# Editing a nanobody against a Camellia sinensis receptor

The target was phytosulfokine receptor 1-like isoform X1 from Camellia sinensis, possibly a single domain of it.

Target sequence: MSINLPFLEIFDIFDNSLESSVPVGICINSTRIRIIDFAVNHFFGRIPYGFGNCSSLEHLWVGHNFLTGDIPDDIFWLPRLNQFGLRDNRFSGELSSGIGLDVMPPPRP

Starting nanobody, numbered sequentially along the chain: DVQLQASGGGSVQAGGSLRLSCVASQNISSFYPVGWYRQVPGSQRERVALILNGKANYAGSVEGRFTISRDNAKNSIYLQMNNLKPEDSAVYYCRAGFERFYWGQGTQVTVSS

The predicted pose of the binder on its target:
Amino acid sequence: MSINLPFLEIFDIFDNSLESSVPVGICINSTRIRIIDFAVNHFFGRIPYGFGNCSSLEHLWVGHNFLTGDIPDDIFWLPRLNQFGLRDNRFSGELSSGIGLDVMPPPRP
Amino acid sequence: DVQLQASGGGSVQAGGSLRLSCVASQNISSFYPVGWYRQVPGSQRERVALILNGKANYAGSVEGRFTISRDNAKNSIYLQMNNLKPEDSAVYYCRAGFERFYWGQGTQVTVSS
């Protein structure tokens, strides 16, 4: 996505039955985005690198999808990230063992 | 709430070593990931080290000199800093949690030439 919404702070498509790979294009030029909610859809594939470009991001929810693979490390480096909702996907590694799933469910907006 | 208590900072001459500790108020075995950041006044916090999927990752400026580790039995996260340089001077913050992340209060590291 080319930058059409430079002041956008929230991108919320929660619970829309979308069937797609996770889009990351919003992070190319949208430096003010604080909240992205992709939860409760039919997203598949790996989370792509590039969410680290959303330098203002505070909340990222991708729970309740069909996502696979490892989590890109650029997301975890985000300096303002407070919540990263991941549960109920098909991730591999430590996440496939259910680590952390019963400790702190992510809040909803 | 989870509380993270960072300690181990101090003053050291260039070439010296320090070990930072971050103790959590609860068990950390479920935390993913755990890491350290640093901040110089007037700048954004910058990444230093992260344990993700059992693998340590480092900022390029510290690779080979710093080692991150965790001890789940002691609810602790460590940063061993060797061959310190004046550019490493900053307040160091630990961050940990799962899906919801918490920050330590910071510990000052000062490296004199």
């Amino acid at each position: 996505m080319s930058i059409n919404l430079p002041f956008l702070e929230i991108f919320d498509i929660f619970d829309n039955s979308l069937e797609s790979s996770v889009p990351v294009g919003i992070c190319i030029n949208s430096t003010r985005i604080r909240i992205i909610d992709f939860a409760v859809n039919h997203f598949f594939g790996r989370i792509p690198y590039g969410f680290g470009n959303c330098s203002s991001l505070e909340h990222l929810w991708v729970g309740h999808n069909f996502l696979t693979g490892d989590i890109p490390d650029d997301i975890f480096w985000l300096p303002r990230l407070n919540q990263f909702g991941l549960r109920d996907n098909r991730f591999s590694g430590e996440l496939s063992s259910g680590i952390g799933l019963d400790v702190m469910p992510p809040p909803r907006p | 709430d989870v509380q993270l208590q960072a300690s181990g900072g101090g003053s050291v001459q260039a070439g010296g070593s320090l070990r930072l500790s971050c103790v959590a108020s609860q068990n950390i075995s479920s935390f993913y990931p755990v890491g350290w950041y640093r901040q110089v006044p007037g700048s954004q916090r910058e990444r230093v080290a992260l344990i993700l999927n059992g693998k340590a990752n480092y900022a390029g400026s510290v690779e080979g000199r710093f080692t991150i580790s965790r001890d789940n039995a002691k609810n602790s996260i460590y940063l061993q800093m060797n061959n310190l340089k004046p550019e490493d001077s900053a307040v160091y913050y630990c961050r940990a949690g799962f899906e919801r992340f918490y920050w330590g209060q910071g510990t000052q590291v000062t490296v004199s030439s």

All structures and changes in binding described here were computed, not measured.

## E99S

E99S probably made a worse binder, according to the prediction. In the parent sequence, CDR3 residue E99 lay against the target's F84, G85 and P106, paired backbones with F84, hydrogen-bonded to the backbone of L86 and R87, and formed a salt bridge with R87. The variant could not be placed reliably, but serine presumably lacked the reach and charge for this role. The edit was dropped.

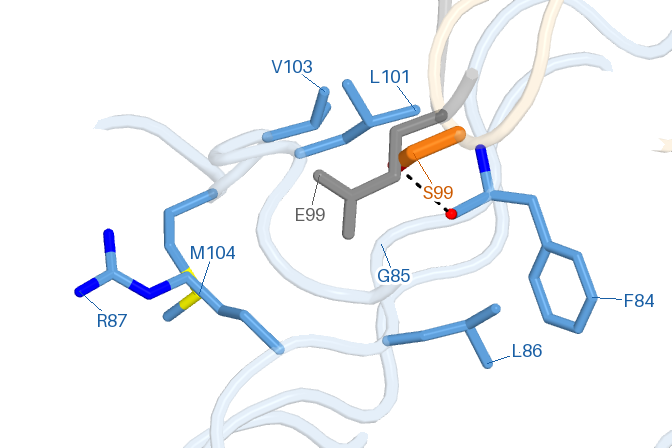
E99S near target F84, G85, L86 and R87, with the old side chain gray, the new one orange and target residues blue. Here and below, any dashes link polar atoms that lie close in one sampled model; the text follows the consensus of the predictions, so the two can differ.

## F98Y and F101I

The binder was modified through F98Y and F101I, both in CDR3, and its predicted affinity fell sharply. F98 had rested on target L95 and G100. F101 had met target F76, L81, N82 and F84, pairing backbones with N82. The new pose was uncertain, so neither the added hydroxyl nor the lost ring could be singled out. Neither edit was kept.

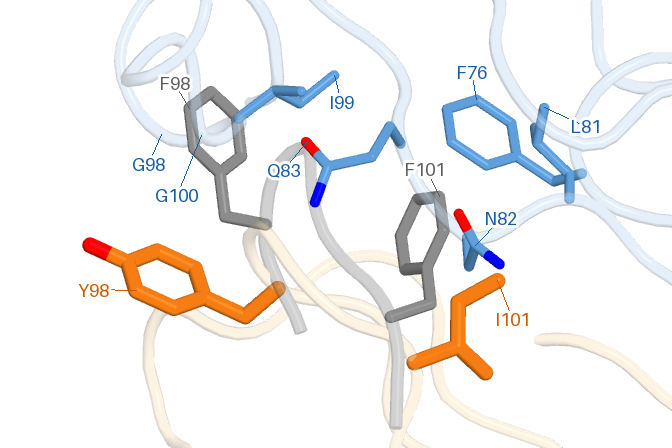
F98Y and F101I with target F76, L81, N82 and G100.

## S30Y and R95W

With S30Y and R95W, predicted binding moved downward, and the parent sequence stayed. S30 in CDR1 had only grazed target I99, G100 and V103, while R95 in CDR3 had hydrogen-bonded to the backbone of target F76 and L78. No dependable pose emerged. Tryptophan may have been unable to reproduce arginine's bonds, though the tyrosine could also have contributed.

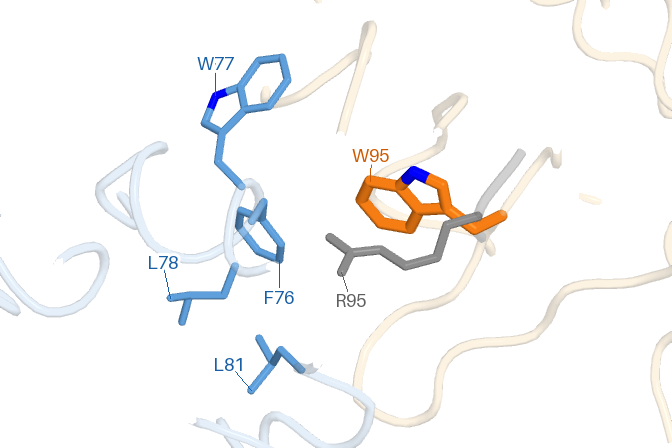
R95W beside target F76, W77, L78 and L81.

## E99I

E99I was predicted to give a much worse binder and was discarded. Isoleucine offered hydrophobic bulk near target F84, but its side chain could neither hydrogen-bond nor pair with target R87. Although the variant's contacts were unresolved, the result suggested that nonpolar contact could not replace glutamate's polar interactions.

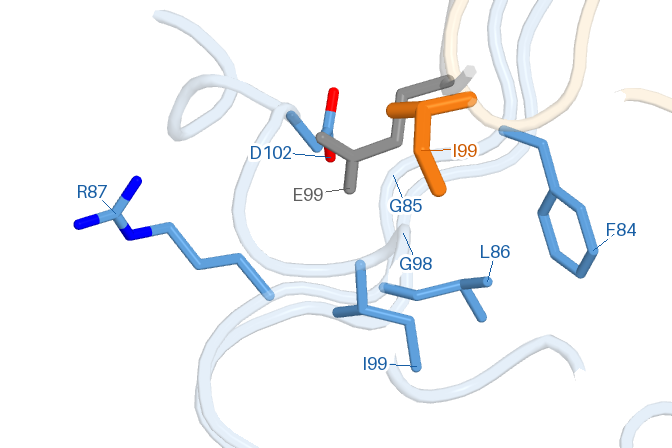
E99I with target F84, G85, L86 and R87.

## G54Y and R95Y

Through G54Y and R95Y the binder gained two aromatic rings, and its expected affinity dropped steeply. G54 in CDR2 had been at the fringe of target E94. With no trustworthy pose, crowding there could not be separated from the loss of R95's bonds to the target backbone. Both edits were set aside.

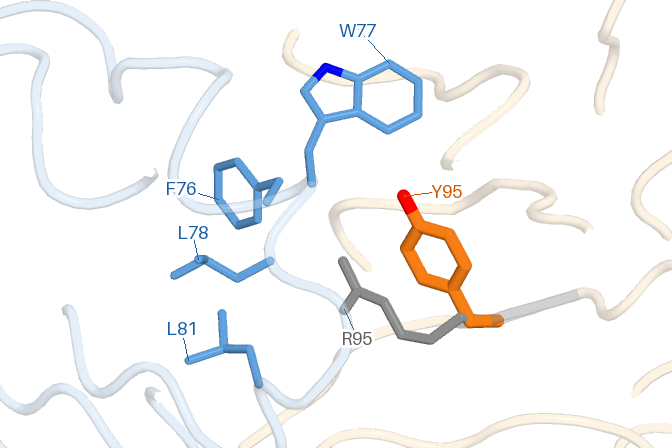
R95Y near target F76 and L78, with the variant laid onto the earlier design's pose.

## E99R

For E99R, predicted binding went far down, so glutamate remained. The edit put a positive charge where a negative one had paired with target R87. Repulsion was plausible, but the pose was unreliable, and the uncharged replacements had lost ground too. A missing carboxylate was the simpler shared explanation.

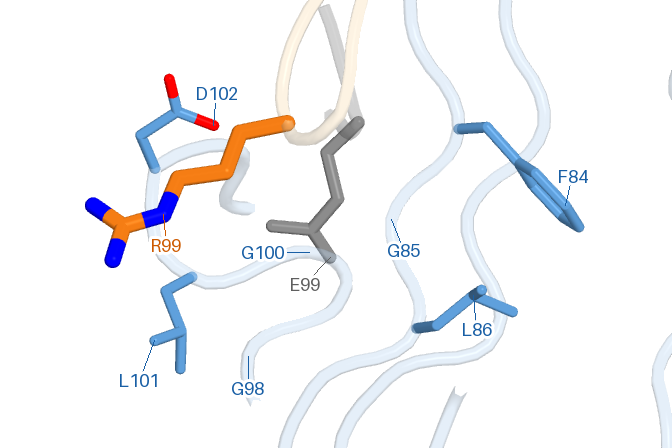
E99R near target F84, G85 and L86.

## F98Y and E99L

F98Y with E99L was expected to bind far less well, and neither was retained. The pair added a hydroxyl to the ring beside target L95 and removed the acid facing target R87. The model did not settle on a pose. Given the earlier edits at binder position 99, leucine might have explained the drop by itself, leaving the tyrosine's effect unknown.

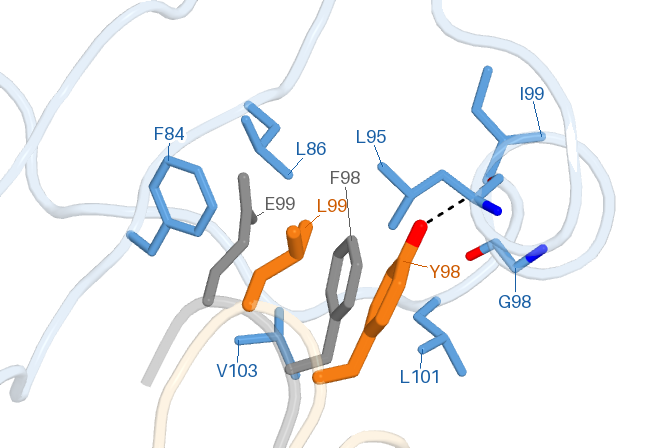
E99L and F98Y among target F84, L86, L95 and I99.

## F101M and Y102L

F101M and Y102L altered the end of CDR3, and modelled affinity fell a long way. Y102 had merely brushed target M104, whereas F101 had sat against target F76, L81 and F84. Flexible methionine may have filled that hydrophobic site less well than a flat ring, but the pose was doubtful and neither edit was tested alone. Both were dropped.

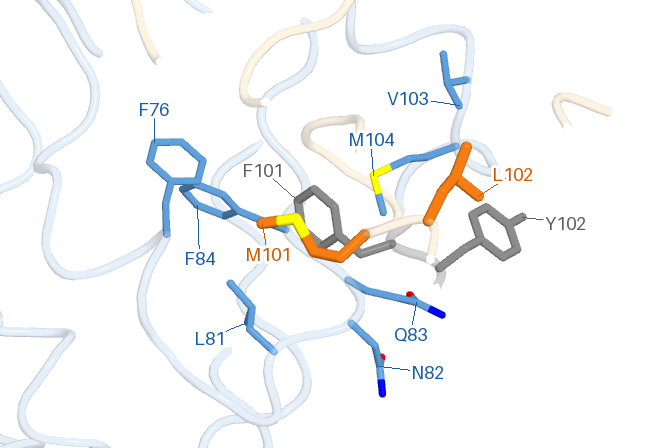
F101M and Y102L with target F76, L81, F84 and M104.

## R95I and R100Q

Under R95I and R100Q, computed binding declined steeply, and the parent sequence stood. Both edits removed a positive charge from CDR3. R100 had made only slight contact with target N82 and Q83, so the loss of R95's hydrogen bonds seemed the likelier cause, though there was no firm pose to check this against.

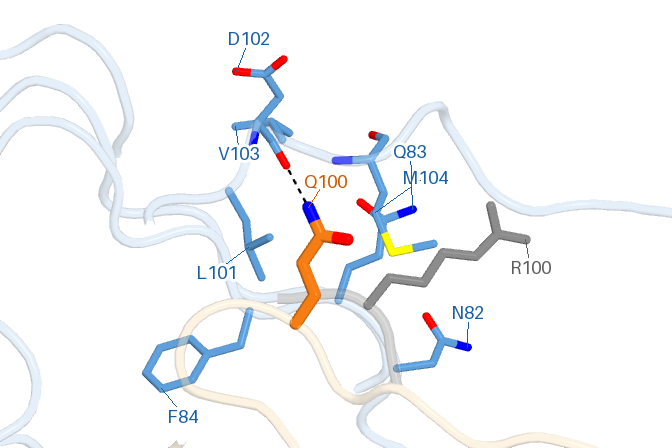
R100Q near target N82, Q83 and F84.

## P33K and G54N

P33K with G54N was a weaker binder in the prediction and was not pursued. P33 in CDR1 had leaned on target F76, and G54 had skimmed target E94. The variant's placement was unclear. Lysine may have suited the aromatic neighbor poorly, or replacing proline and glycine may have changed the loops' shapes.

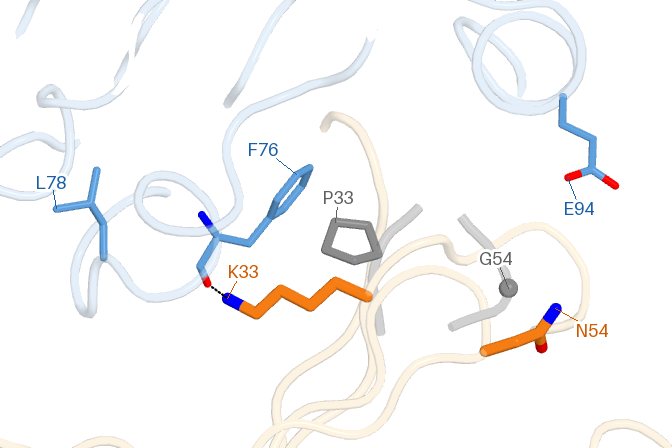
P33K and G54N with target F76, L78 and E94.

## E99G

E99G removed a side chain altogether, and predicted affinity fell heavily. Glycine could in principle still pair backbones with target F84, yet no credible pose was found. Small, hydrophobic and basic replacements had now all fared worse, which pointed to a need for glutamate's own length and chemistry. E99 was retained.

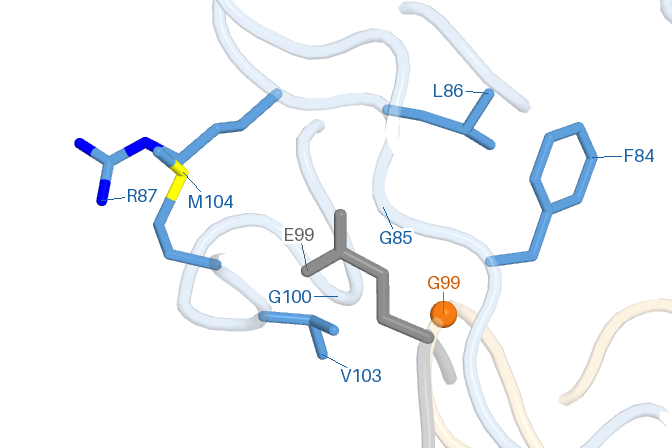
E99G beside target F84, G85, L86 and R87.

## F98S

With F98S, the predicted direction of binding was downward. A small polar group replaced the ring that had covered target L95 and G100. The new contacts were uncertain, but this single edit suggested that the patch favored phenylalanine's large, wholly nonpolar side chain. The edit was discarded.

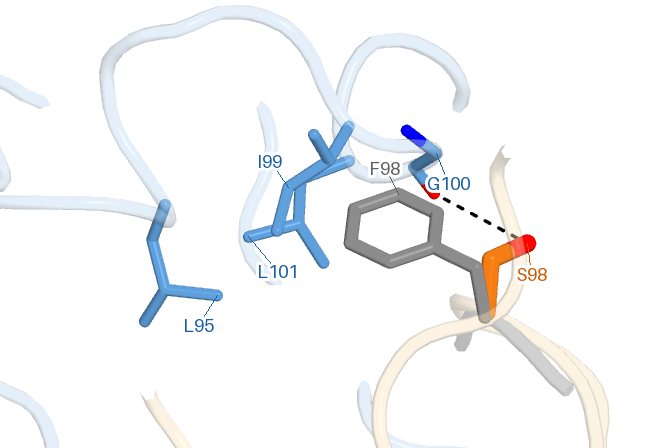
F98S near target L95, I99 and G100.

## S30L and Y102D

S30L with Y102D came out as a much poorer binder in the model, and both were left behind. S30 had been marginal to target I99, G100 and V103, as Y102 had been to target M104. The variant had no reliable pose, and such faint starting contacts did not explain so large a loss.

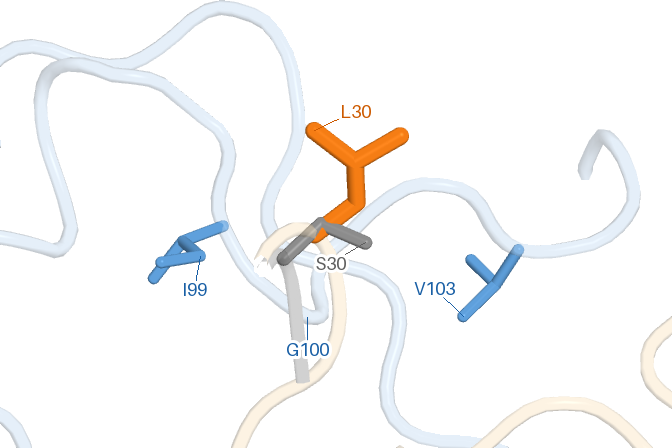
S30L near target I99, G100 and V103.

## N57F

The binder's CDR2 was changed through N57F, and its expected affinity dropped markedly. N57 had sat just within reach of target D73 and W77. A ring might have stacked against the tryptophan, but no convincing pose appeared, perhaps because phenylalanine was too large for the space. It was not carried forward.

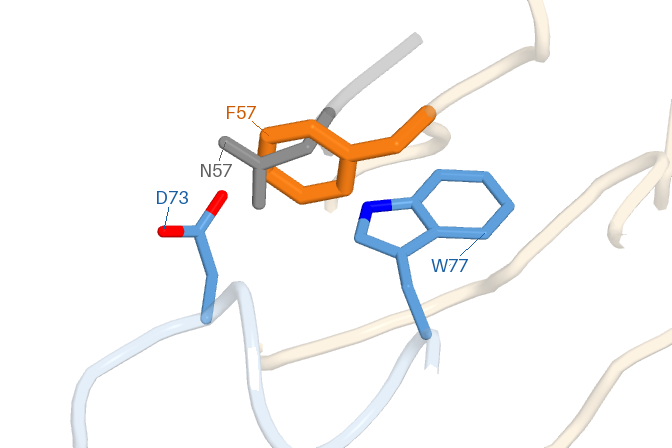
N57F beside target D73 and W77.

## R95V

For R95V, predicted binding headed down, and arginine stayed. This variant isolated the position that had previously changed only in pairs. Valine's side chain cannot donate hydrogen bonds to the backbone of target F76 and L78. Despite an uncertain pose, the result supported a need for arginine's long, polar reach.

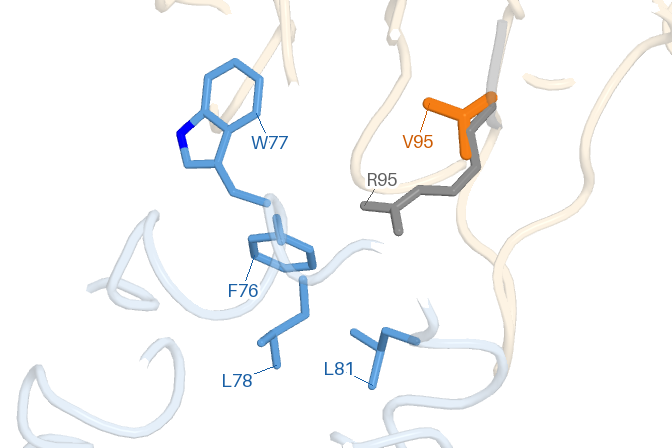
R95V near target F76 and L78, with the variant superposed on the earlier design's pose.

## L50F

L50F was predicted to be a far weaker binder and was dropped. L50 in CDR2 had nestled against target F76 and W77. Phenylalanine preserved the hydrophobic character, yet the variant could not be positioned with confidence, suggesting that size and shape mattered between these rings.

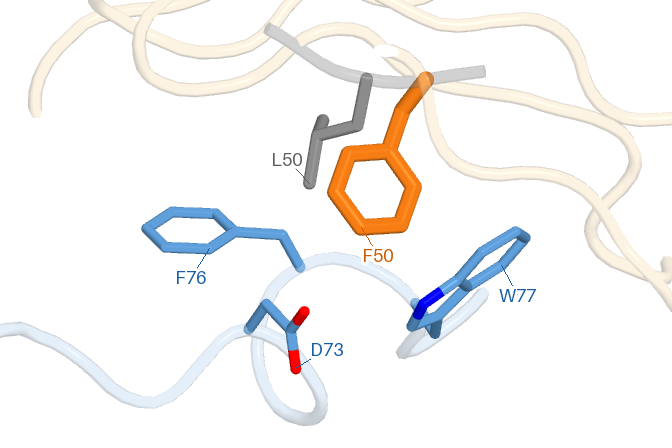
L50F with target D73, F76 and W77.

## N57T

Through N57T, the binder's predicted affinity rose greatly. Where asparagine had hardly reached target D73 and W77, threonine settled against W77. Its compact, methyl-bearing side chain plausibly fitted where phenylalanine had not.

The pose also shifted. Binder F31 gained contact with target L95, S97 and G98, binder Y32 left target F76 and L95, and binder F98 left target G100. The benefit may therefore have extended beyond the edited site. This variant became the parent sequence.

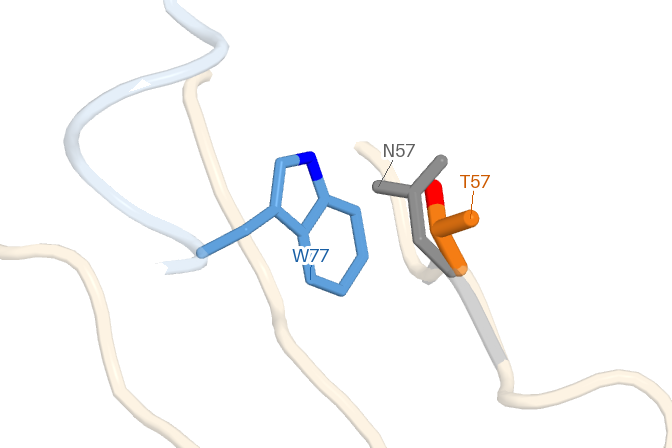
N57T beside target W77, with the old binder laid onto the new pose.

## F31T

With F31T, predicted binding held about steady. F31 in CDR1 had lain across target L95, S97, G98 and L101. Threonine made no consistent contact, while binder V2 picked up target V103. Either the ring had contributed little or the new contact offset its loss. The parent sequence kept F31.

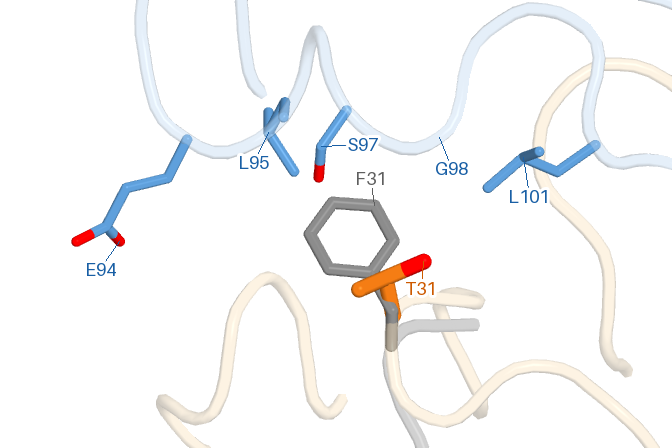
F31T near target L95, S97, G98 and L101.

## Y32M and P33A

Y32M with P33A probably made a better binder, by the prediction, and both edits were carried forward. In the shifted pose, binder Y32 had touched target L101 and D102, hydrogen-bonding to the former's backbone and to the latter. M32 instead lay against target L95 and G98, while binder F31 lost its contacts with target L95, S97 and G98. A33 only grazed target F76, where proline had made fuller contact.

Methionine may have suited the nonpolar surface around target L95, or alanine may have relaxed CDR1. Neither edit could take the credit alone.

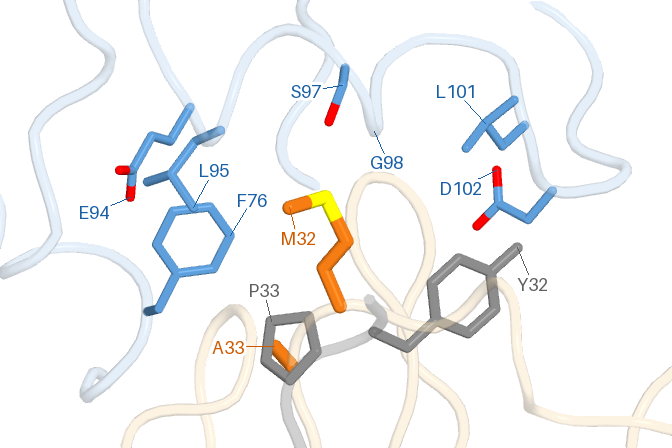
Y32M and P33A with target F76, L95, G98, L101 and D102.

## The resulting design

The best design combined Y32M, P33A and N57T. It was predicted to bind far better than the starting nanobody, with a confidently modelled interface.

Final sequence: DVQLQASGGGSVQAGGSLRLSCVASQNISSFMAVGWYRQVPGSQRERVALILNGKATYAGSVEGRFTISRDNAKNSIYLQMNNLKPEDSAVYYCRAGFERFYWGQGTQVTVSS

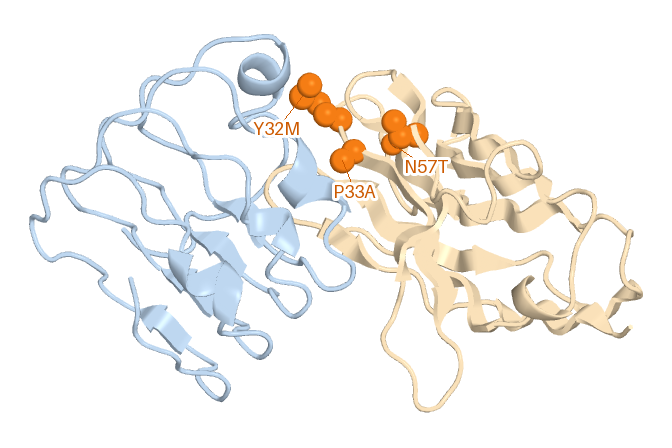
The whole final complex, with the target pale blue, the binder pale orange and the side chains that differ from the start as orange spheres.

## What this target wants from a binder

The predictions favored hydrophobic cover for target F76, W77 and L95. Binder L50 and T57 met W77, while L50, L52, F98 and F101 surrounded F76. Binder M32, L52, N53 and F98 met L95. Moderate size suited CDR2, with leucine at 50 and threonine at 57, whereas CDR3 kept phenylalanine at 98 and 101. The evidence for binder F101, M32 and A33 came only from paired edits.

They also favored polar side chains able to reach the target's backbone. Binder R95 bonded to target F76 and L78. Binder E99 paired backbones with target F84 and bonded to the backbone of L86, R87 and G100. Its initial salt bridge was absent from the final model, so charge pairing may not have been its whole value. In the framework, whose residues were never edited, Y37 bonded to target F76, W103 bonded to target N82, and R45 and R47 lay against target P79 and W77, respectively.

The predictions argued against replacing binder E99 or R95, shrinking F98 to a polar residue, or forcing phenylalanine into positions 50 and 57. They favored keeping the CDR3 anchors and refining the fit around them with modestly sized side chains.